Engineer: This site mixes greasy side chains and exposed backbone with acidic and basic residues, so a binder has to cover the hydrophobic parts while satisfying the charges beside them. The target is a VOC domain-containing protein from Allobranchiibius, and the binder is an antibody Fv, numbered sequentially along each chain.

Target: MTQNTEPHAIQGAPSYIELGVEDADRARAFYGALFGWRMNGAAGPGQASTGGLNIGIHDHDPSSLLEVFFTVHDLDSAIAKVAELGGRIVGDIHAESAEFGRWVECDDDQGVRFGLRQPAG

Starting binder: VH: QVQLQQSGAELVRPGTSVKMSCKAAGYNLKYFWIGWIKQRPGHGLEWIGDILLYFGIVNYNEKFKVKATLTADTSSVTAYMQLSSLTSEDSAIYYCTRNWYYLLQYWGQGTLVTVSA VL: DIVMTQSPSSLAMSVGQKVTLSCKSSQSLSNSYGRKAEVAWYQQKPGQSPKMLVYFVSYLASGVPDRFIGSGSGTDFTLTISSVQAEDLADYFCQQEKRFTITFGAGTKLELK

Predicted complex (target, then binder):
């Protein structure tokens, strides 16, 4: 049996959400009350596990948007394909911890911001 | 900190081509955008285009798509811009920039191009 | 292309005075669902390369004094210097991006009296 049953490991599946806010403590309070999210750490930026996708929260973010990261198995190939399809990477290409992998932010061919993430391993 | 070192001034004749360079130094930065900006007195700043190092992906301002060719050498972390069919309108200072999103975070010192018969 | 219209084209000020520079875009720069405009302001001192002062409308670049205040939305953007200093003599340019295209205003020249 070789089929990948984890939904977040499938090519193109959403696998992480990053929430950019002005004030992470306010976001912890809002989403804690609304959804019961449990954040790591006591205050400020952090991550929540929702039983599905992990949600990151960072503060001092001028975009003030939710950003979805989609899994790709080969980030370099995906970056080339984004450009071929009329989109563009916009931020730095990051190497992260073994849990998150390499990642980059992109705009699609209509300017919609999203992320690409190649998990480690 | 990224540091951008541009090639020296060029005095060239109309109808020829010129190729200038922008070498990046700093952290391990082989995956980043280098942009190119034209500045003439009385015409302000004009964005020519940008190139993503390593991948060679290029975006051009449509005005410059025929005039400029952007290339890069990943091993030397150097971006290049070639200007073709030079006229007096091409006399300017040309800056390279390190782009973060669409923001011109760091600027090189500029390369003066003078097109003179 | 989006045209960025800066005003005034030049002005002379005394040290300590408040100055406000205007930049107006020919189209709204806010996107459909609230992503903040990628408007920046650059300072260019005589004989030097431009330097980013403000990004995403209102955020200060590293090392920039807090007397520089960016603001605006839609089509109207400003850079305010709350108390002009002698080292603020420069040209100032606004910049926008939409659909991967970057354009600049024509600049405002700030001189001291």
């Amino acid at each position: 049996m070789t089929q990948n049953t984890e939904p977040h490991a499938i090519q193109g599946a959403p696998s992480y959400i990053e929430l950019g806010v002005e004030d992470a403590d306010r976001a912890r309070a809002f989403y804690g009350a609304l959804f019961g999210w449990r954040m790591n750490g006591a205050a400020g930026p952090g991550q929540a596990s929702t039983g599905g996708l992990n949600i990151g929260i960072h503060d001092h973010d001028p975009s003030s948007l939710l950003e979805v990261f989609f899994t790709v198995h080969d980030l370099d190939s995906a970056i080339a394909k984004v450009a071929e399809l009329g989109g563009r990477i916009v931020g730095d290409i990051h190497a992260e911890s073994a849990e998150f992998g390499r990642w980059v932010e992109c705009d699609d061919d209509q300017g919609v911001r999203f992320g690409l993430r190649q998990p480690a391993g | 900190q990224v540091q951008l070192q541009q090639s020296g001034a060029e005095l060239v004749r109309p109808g020829t081509s010129v190729k200038m360079s922008c070498k990046a130094a700093g952290y391990n930065l082989k995956y980043f955008w280098i942009g190119w900006i034209k500045q003439r007195p009385g015409h302000g700043l004009e964005w020519i285009g940008d190139i993503l190092l390593y991948f060679g992906i290029v975006n051009y301002n449509e005005k410059f798509k025929v005039k400029a060719t952007l290339t890069a050498d990943t091993s030397s972390v150097t971006a290049y811009m070639q200007l073709s069919s030079l006229t007096s309108e091409d006399s300017a200072i040309y800056y390279c920039t390190r782009n973060w999103y669409y923001l011109l975070q760091y600027w090189g010192q500029g390369t003066l191009v003078t097109v003179s018969a | 292309d989006i045209v960025m219209t800066q005003s005034p084209s030049s002005l002379a000020m005394s040290v300590g005075q408040k100055v406000t520079l205007s930049c107006k875009s020919s189209q709204s720069l806010s996107n459909s669902y609230g992503r903040k405009a990628e408007v920046a302001w650059y300072q260019q001192k005589p004989g030097q390369s431009p330097k980013m002062l403000v990004y995403f409308v209102s955020y200060l670049a590293s090392g920039v004094p807090d007397r520089f205040i960016g603001s605006g939305s839609g089509t109207d953007f400003t850079l305010t210097i709350s108390s002009v200093q002698a080292e603020d003599l420069a040209d100032y340019f606004c910049q926008q991006e939409k659909r991967f295209t970057i354009t600049f205003g024509a600049g405002t020249k700030l001189e001291l009296k």

Analyst: Every structure and change in binding we discuss is computed, not measured.

Engineer: Is the binder improved by heavy-chain W to Y at position 100 with Y to I at position 101?

Analyst: It appears not; predicted binding worsens sharply, with no reliable pose. In CDR-H3, W100 only grazes the target's D92, while Y101 lies against its V90 and G91 and hydrogen-bonds to E105. Isoleucine cannot make that bond, but either replacement could be responsible.

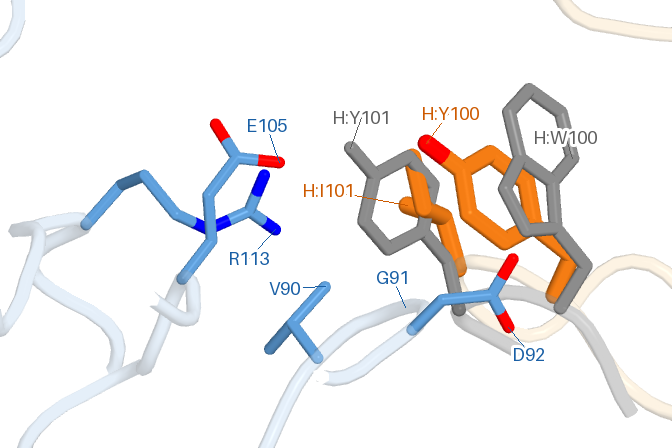
Heavy-chain Y to I at position 101 and W to Y at position 100 near target V90, D92 and E105, with old side chains gray, new ones orange and target residues blue. These views use one predicted model apiece and draw its polar contacts as dashes; the text goes by what most predictions agree on, which may be fewer bonds.

Engineer: After light-chain R to E at position 35, is it a worse binder than the running best?

Analyst: Yes, it is predicted to bind worse, and its placement is uncertain. R35, in CDR-L1, touches the target's L65 near the like-charged R113. Reversing the charge looks attractive, but may bring repulsion from the target's D107.

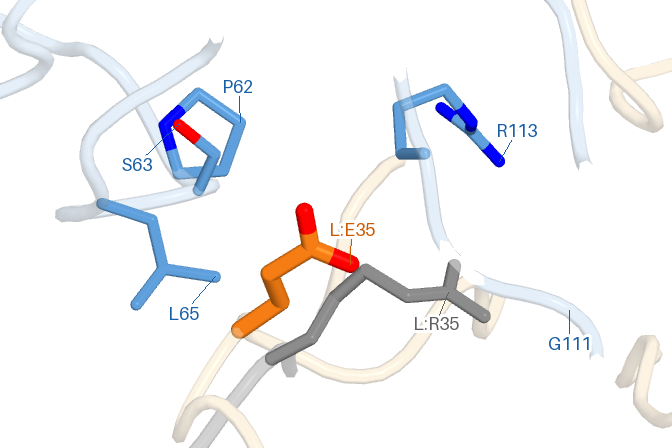
Light-chain R to E at position 35, near target L65 and R113.

Engineer: Does heavy-chain N to Y at position 59, with light-chain Y to N at position 33, make a better binder?

Analyst: Yes, in the prediction, and this becomes the running best. In CDR-H2, N59 only brushes the target's R88; tyrosine rests against it and hydrogen-bonds to the G87 backbone. Light-chain position 33 stays peripheral. The tyrosine's reach plausibly helps, though neither replacement is isolated.

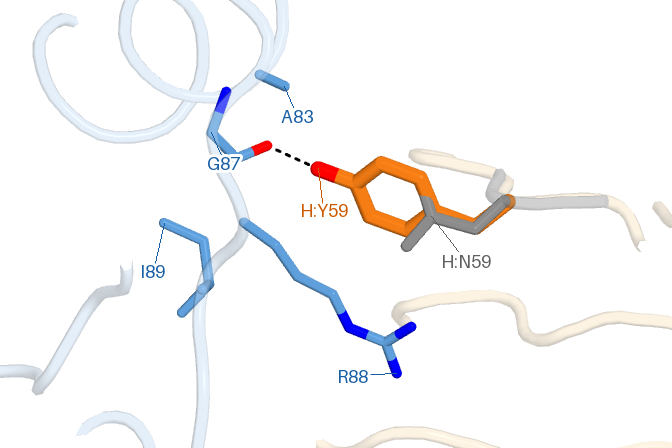
Heavy-chain N to Y at position 59, near target G87 and R88.

Engineer: What's the effect of heavy-chain L to K at position 52 with light-chain F to S at position 56?

Analyst: Strongly negative, as modelled, with no dependable pose. L52 covers the target's I89, and F56 its P62 and S63. A charge against isoleucine or the loss of a ring against proline could each be costly.

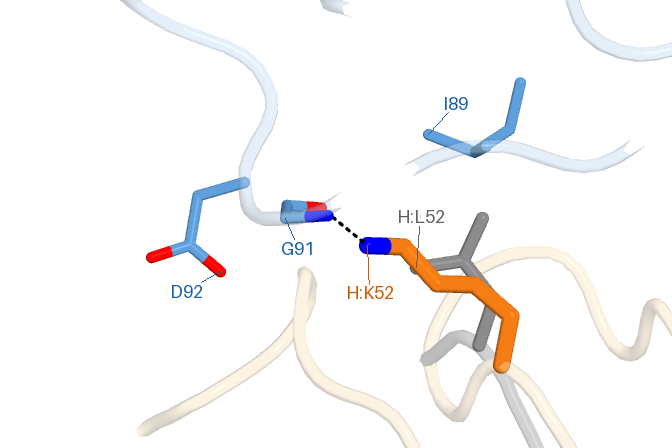
Heavy-chain L to K at position 52, near target I89.

Engineer: Should light-chain E to N at position 38 with F to M at position 100 be avoided?

Analyst: Not necessarily; the pair is predicted to be neutral, and is not kept. N38 loses the salt bridge to the target's R113. In CDR-L3, methionine retains phenylalanine's contacts with target G87, R88 and D107 and adds D109. The effects may be small or may cancel.

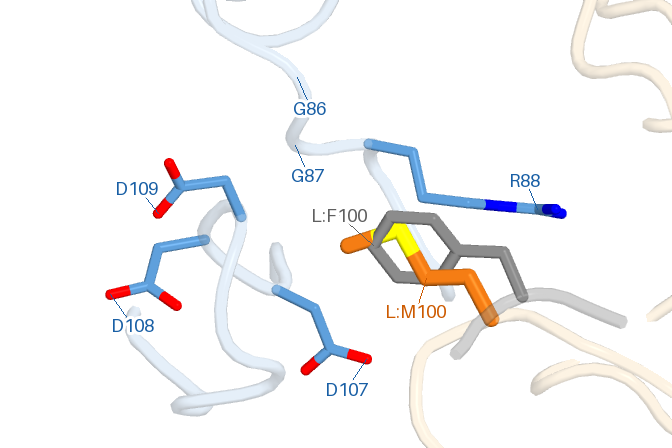
Light-chain F to M at position 100, near target G87, R88, D107 and D109.

Engineer: Does light-chain Y to F at position 59 make it stickier?

Analyst: No, about equally sticky by prediction, so tyrosine stays. Either ring sits against the target's P62, suggesting this CDR-L2 hydroxyl adds little here.

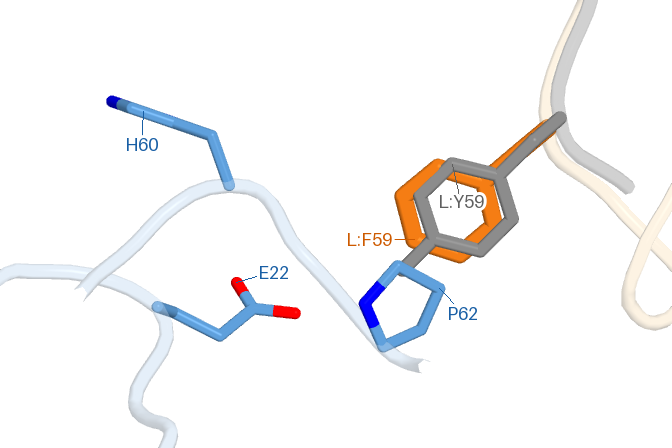
Light-chain Y to F at position 59, near target H60 and P62.

Engineer: Is it improved by heavy-chain F to I at position 55 with Y to W at position 102?

Analyst: It appears not; computed binding falls steeply and no convincing pose emerges. F55 contacts the target's D76, I79 and I93. Y102 lies on target R88 and V90 and hydrogen-bonds to D107. Bulkier tryptophan lacks that hydroxyl, and isoleucine branches near the backbone; either might fit poorly.

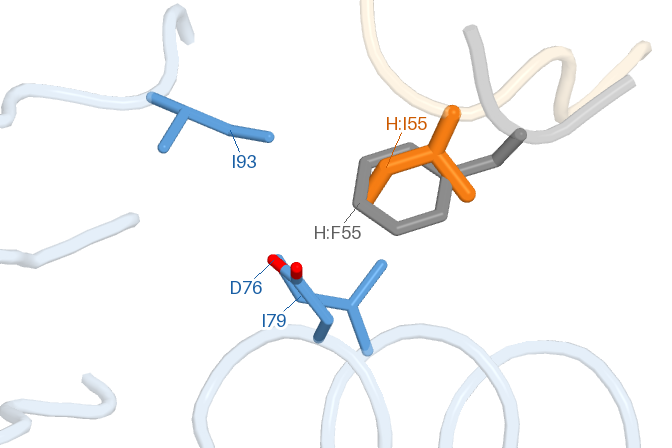
Heavy-chain F to I at position 55, near target D76, I79 and I93.

Engineer: After heavy-chain Y to K at position 54 and Y to T at position 101, is it worse than the running best?

Analyst: Yes, far worse in the model, with no trustworthy pose. Y54 only skims the target's D76, whereas Y101 spans target S63, V90, G91, E105 and R113. Threonine is probably too short to do that, although the lysine may also hurt.

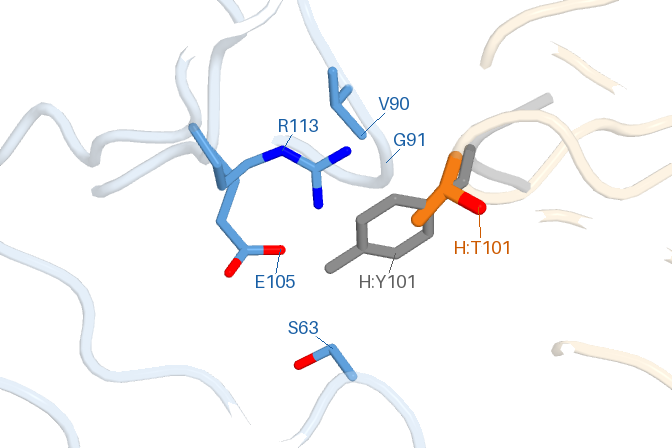
Heavy-chain Y to T at position 101, near target V90, E105 and R113.

Engineer: Does light-chain T to P at position 101 make a better binder?

Analyst: No, a worse one is predicted, with an uncertain pose. T101 has no lasting target contact, so contacts don't explain this. Proline may distort CDR-L3.

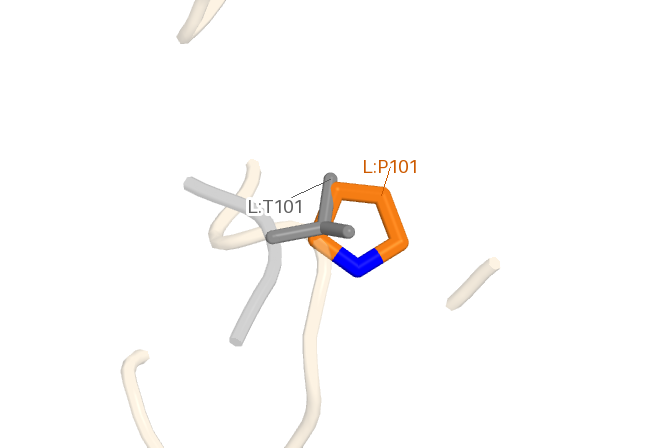
Light-chain T to P at position 101, with no target residue close enough to draw.

Engineer: What's the effect of light-chain F to T at position 100?

Analyst: Negative, by prediction. Threonine keeps contact with the target's R88 but loses G87 and D107. Given the earlier methionine mutant, reach seems to matter more than aromaticity.

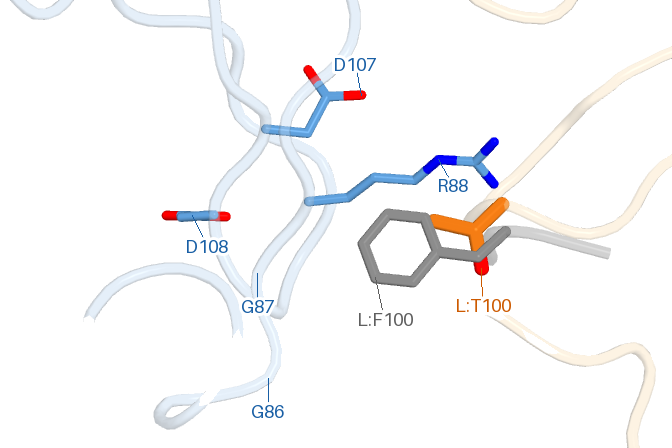
Light-chain F to T at position 100, near target G87, R88 and D107.

Engineer: Should heavy-chain Y to F at position 102 with light-chain Y to F at position 59 be avoided?

Analyst: Yes, predicted binding drops heavily and the pose becomes unreliable. The light-chain replacement is neutral alone, which points to heavy-chain Y102. Phenylalanine removes only its hydroxyl, so the hydrogen bond to the target's D107 is probably important.

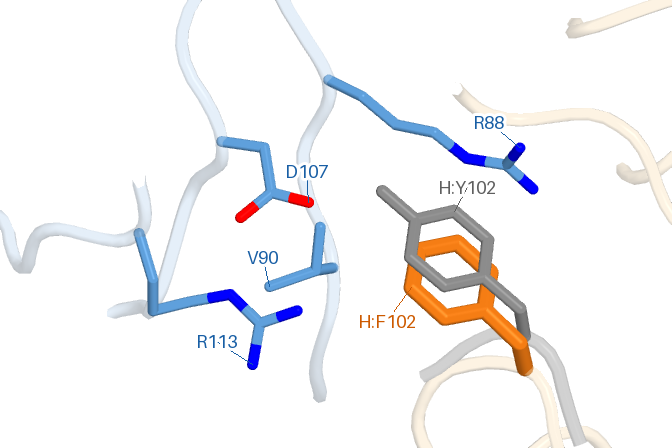
Heavy-chain Y to F at position 102, near target R88, V90 and D107.

Engineer: Does heavy-chain W to D at position 100 make it stickier?

Analyst: No, it is expected to be much less sticky, with no settled pose. W100 merely grazes the target's G91, which explains little. Tryptophan may support the shape of CDR-H3, a role that could also matter in the earlier tyrosine mutant.

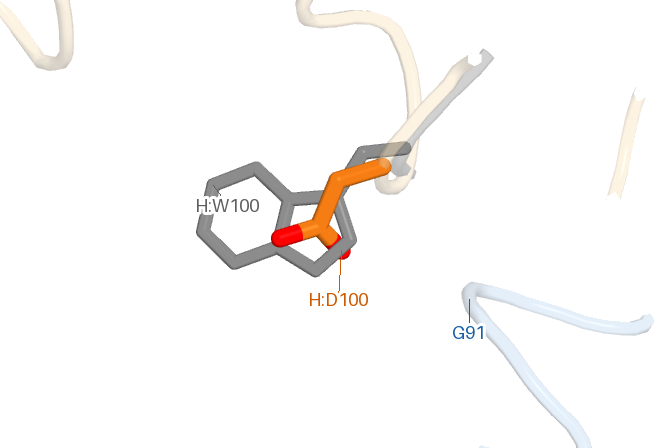
Heavy-chain W to D at position 100, near target G91.

Engineer: Is it improved by light-chain R to K at position 35?

Analyst: It appears not; predicted binding hardly changes, so arginine stays. Both residues touch the target's R113, while lysine gives up S63 and forms a salt bridge with D107. Alongside the glutamate mutant, this suggests positive charge suits the position despite R113.

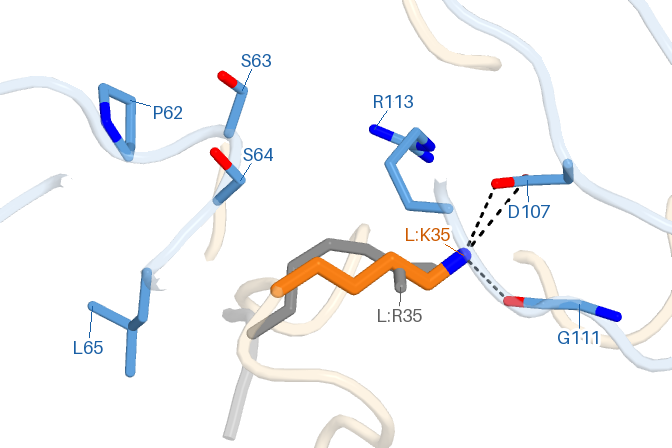
Light-chain R to K at position 35, near target S63, D107 and R113.

Engineer: After heavy-chain F to G at position 32 and F to L at position 55, is it worse than the running best?

Analyst: No, it is predicted to bind better and becomes the running best. F32 has no steady contact, and glycine just brushes the target's D92. L55 keeps target D76 and I79 but releases I93. Heavy-chain Y31 gains a backbone hydrogen bond with target I93, Y54 bonds to D76, and W33 switches its bond from the I89 backbone to G91. The loops seem to resettle, but neither replacement can take sole credit.

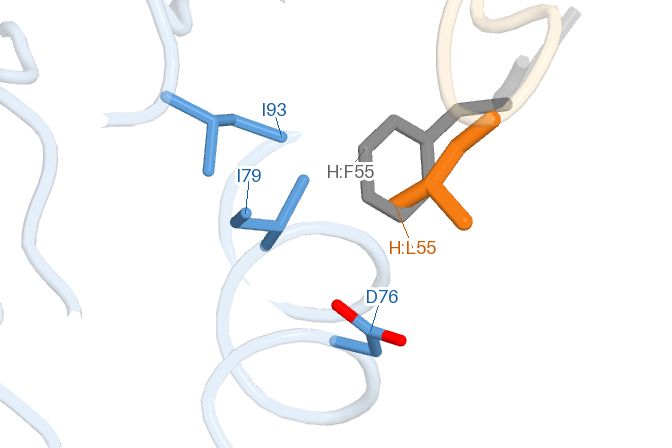
Heavy-chain F to L at position 55, near target D76, I79 and I93.

Engineer: Does heavy-chain Y to H at position 101 make a better binder?

Analyst: No, the prediction is about the same, and tyrosine stays. Histidine loses contact with the target's G91 but keeps V90 and the E105 hydrogen bond, adding bonds to R113 and the V90 backbone. A polar ring that reaches E105 appears sufficient.

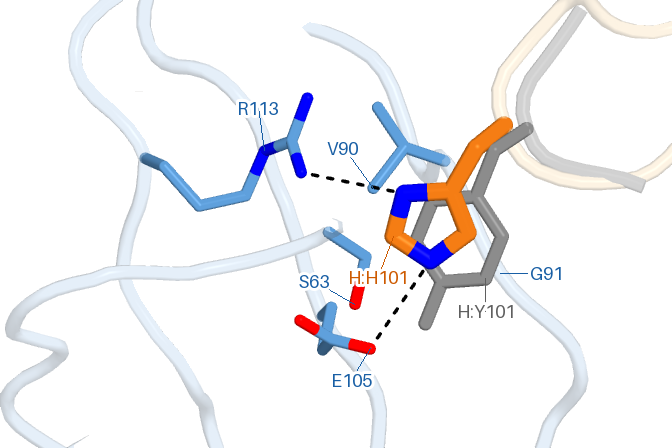
Heavy-chain Y to H at position 101, near target V90, E105 and R113.

Engineer: What's the effect of heavy-chain Y to N at position 59 with Y to Q at position 101?

Analyst: Negative, as computed. N59 still touches the target's R88 but loses the hydrogen bonds to the G87 and I89 backbone. Q101 holds target V90 but loses G91, E105 and R113. Either loss could account for it.

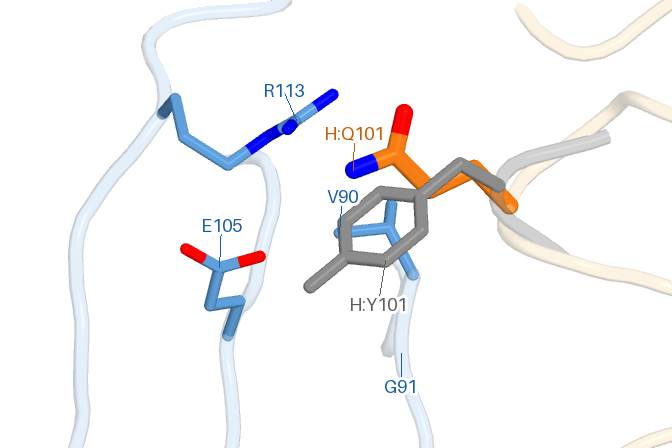
Heavy-chain Y to Q at position 101, near target V90, E105 and R113.

Engineer: Should heavy-chain W to I at position 33 be avoided?

Analyst: No, it boosts predicted binding and is kept. In CDR-H1, tryptophan touches the target's I89 and hydrogen-bonds to the G91 backbone. Isoleucine gives up that bond but meets both I89 and V90. Heavy-chain L52 regains target I89, and Y101 gains a backbone bond with V90. The smaller side chain probably allows a closer fit, outweighing the hydrogen bonds lost.

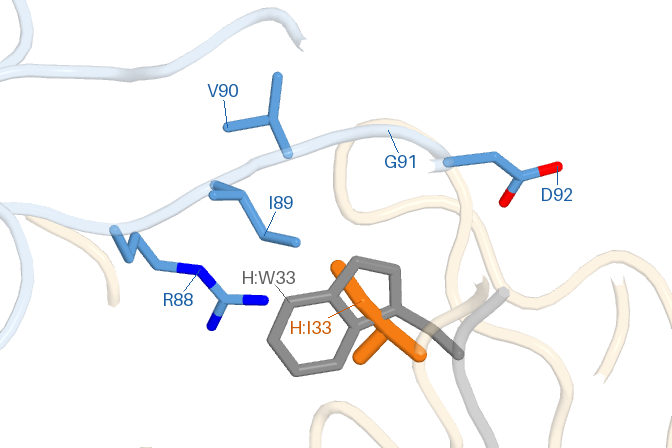
Heavy-chain W to I at position 33, near target I89, V90 and G91.

Engineer: Which design is best overall?

Analyst: That mutant, which has a confidently modelled interface and is predicted to bind far better than the start. It carries heavy-chain G32, I33, L55 and Y59, and light-chain N33.

Its sequence: VH: QVQLQQSGAELVRPGTSVKMSCKAAGYNLKYGIIGWIKQRPGHGLEWIGDILLYLGIVYYNEKFKVKATLTADTSSVTAYMQLSSLTSEDSAIYYCTRNWYYLLQYWGQGTLVTVSA VL: DIVMTQSPSSLAMSVGQKVTLSCKSSQSLSNSNGRKAEVAWYQQKPGQSPKMLVYFVSYLASGVPDRFIGSGSGTDFTLTISSVQAEDLADYFCQQEKRFTITFGAGTKLELK

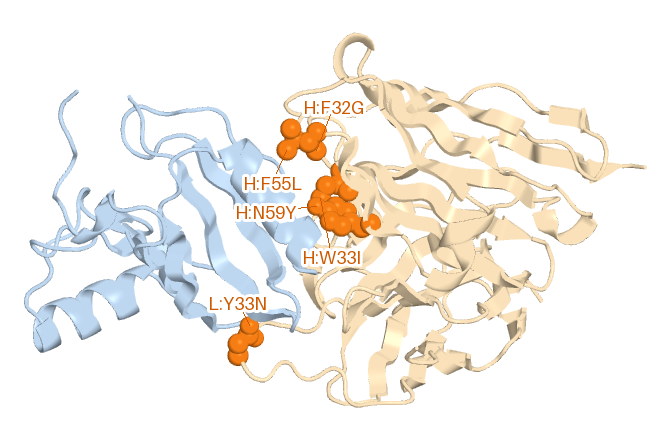
The final complex, with the target pale blue, the binder pale orange and side chains that differ from the start as orange spheres.

Engineer: So what does this target want from a binder?

Analyst: The predictions favor close coverage of its R88 to I93 stretch, with aliphatic side chains at heavy-chain 33, 52 and 55 meeting target I89, V90 and I79. They favor polar rings around that patch: heavy-chain Y102 for target D107, tyrosine or histidine at 101 for E105, and Y59 for the I89 backbone. Heavy-chain D50 and R98 pair with target R88 and D92, though neither is varied here. On the light chain, they favor a long hydrophobic residue at 100 and a positive one at 35.

They argue against removing the heavy-chain Y102 hydroxyl or shortening light-chain 100. They also disfavor acids at heavy-chain 100 or light-chain 35, and proline at light-chain 101. A residue that scarcely meets the target is not necessarily safe to replace.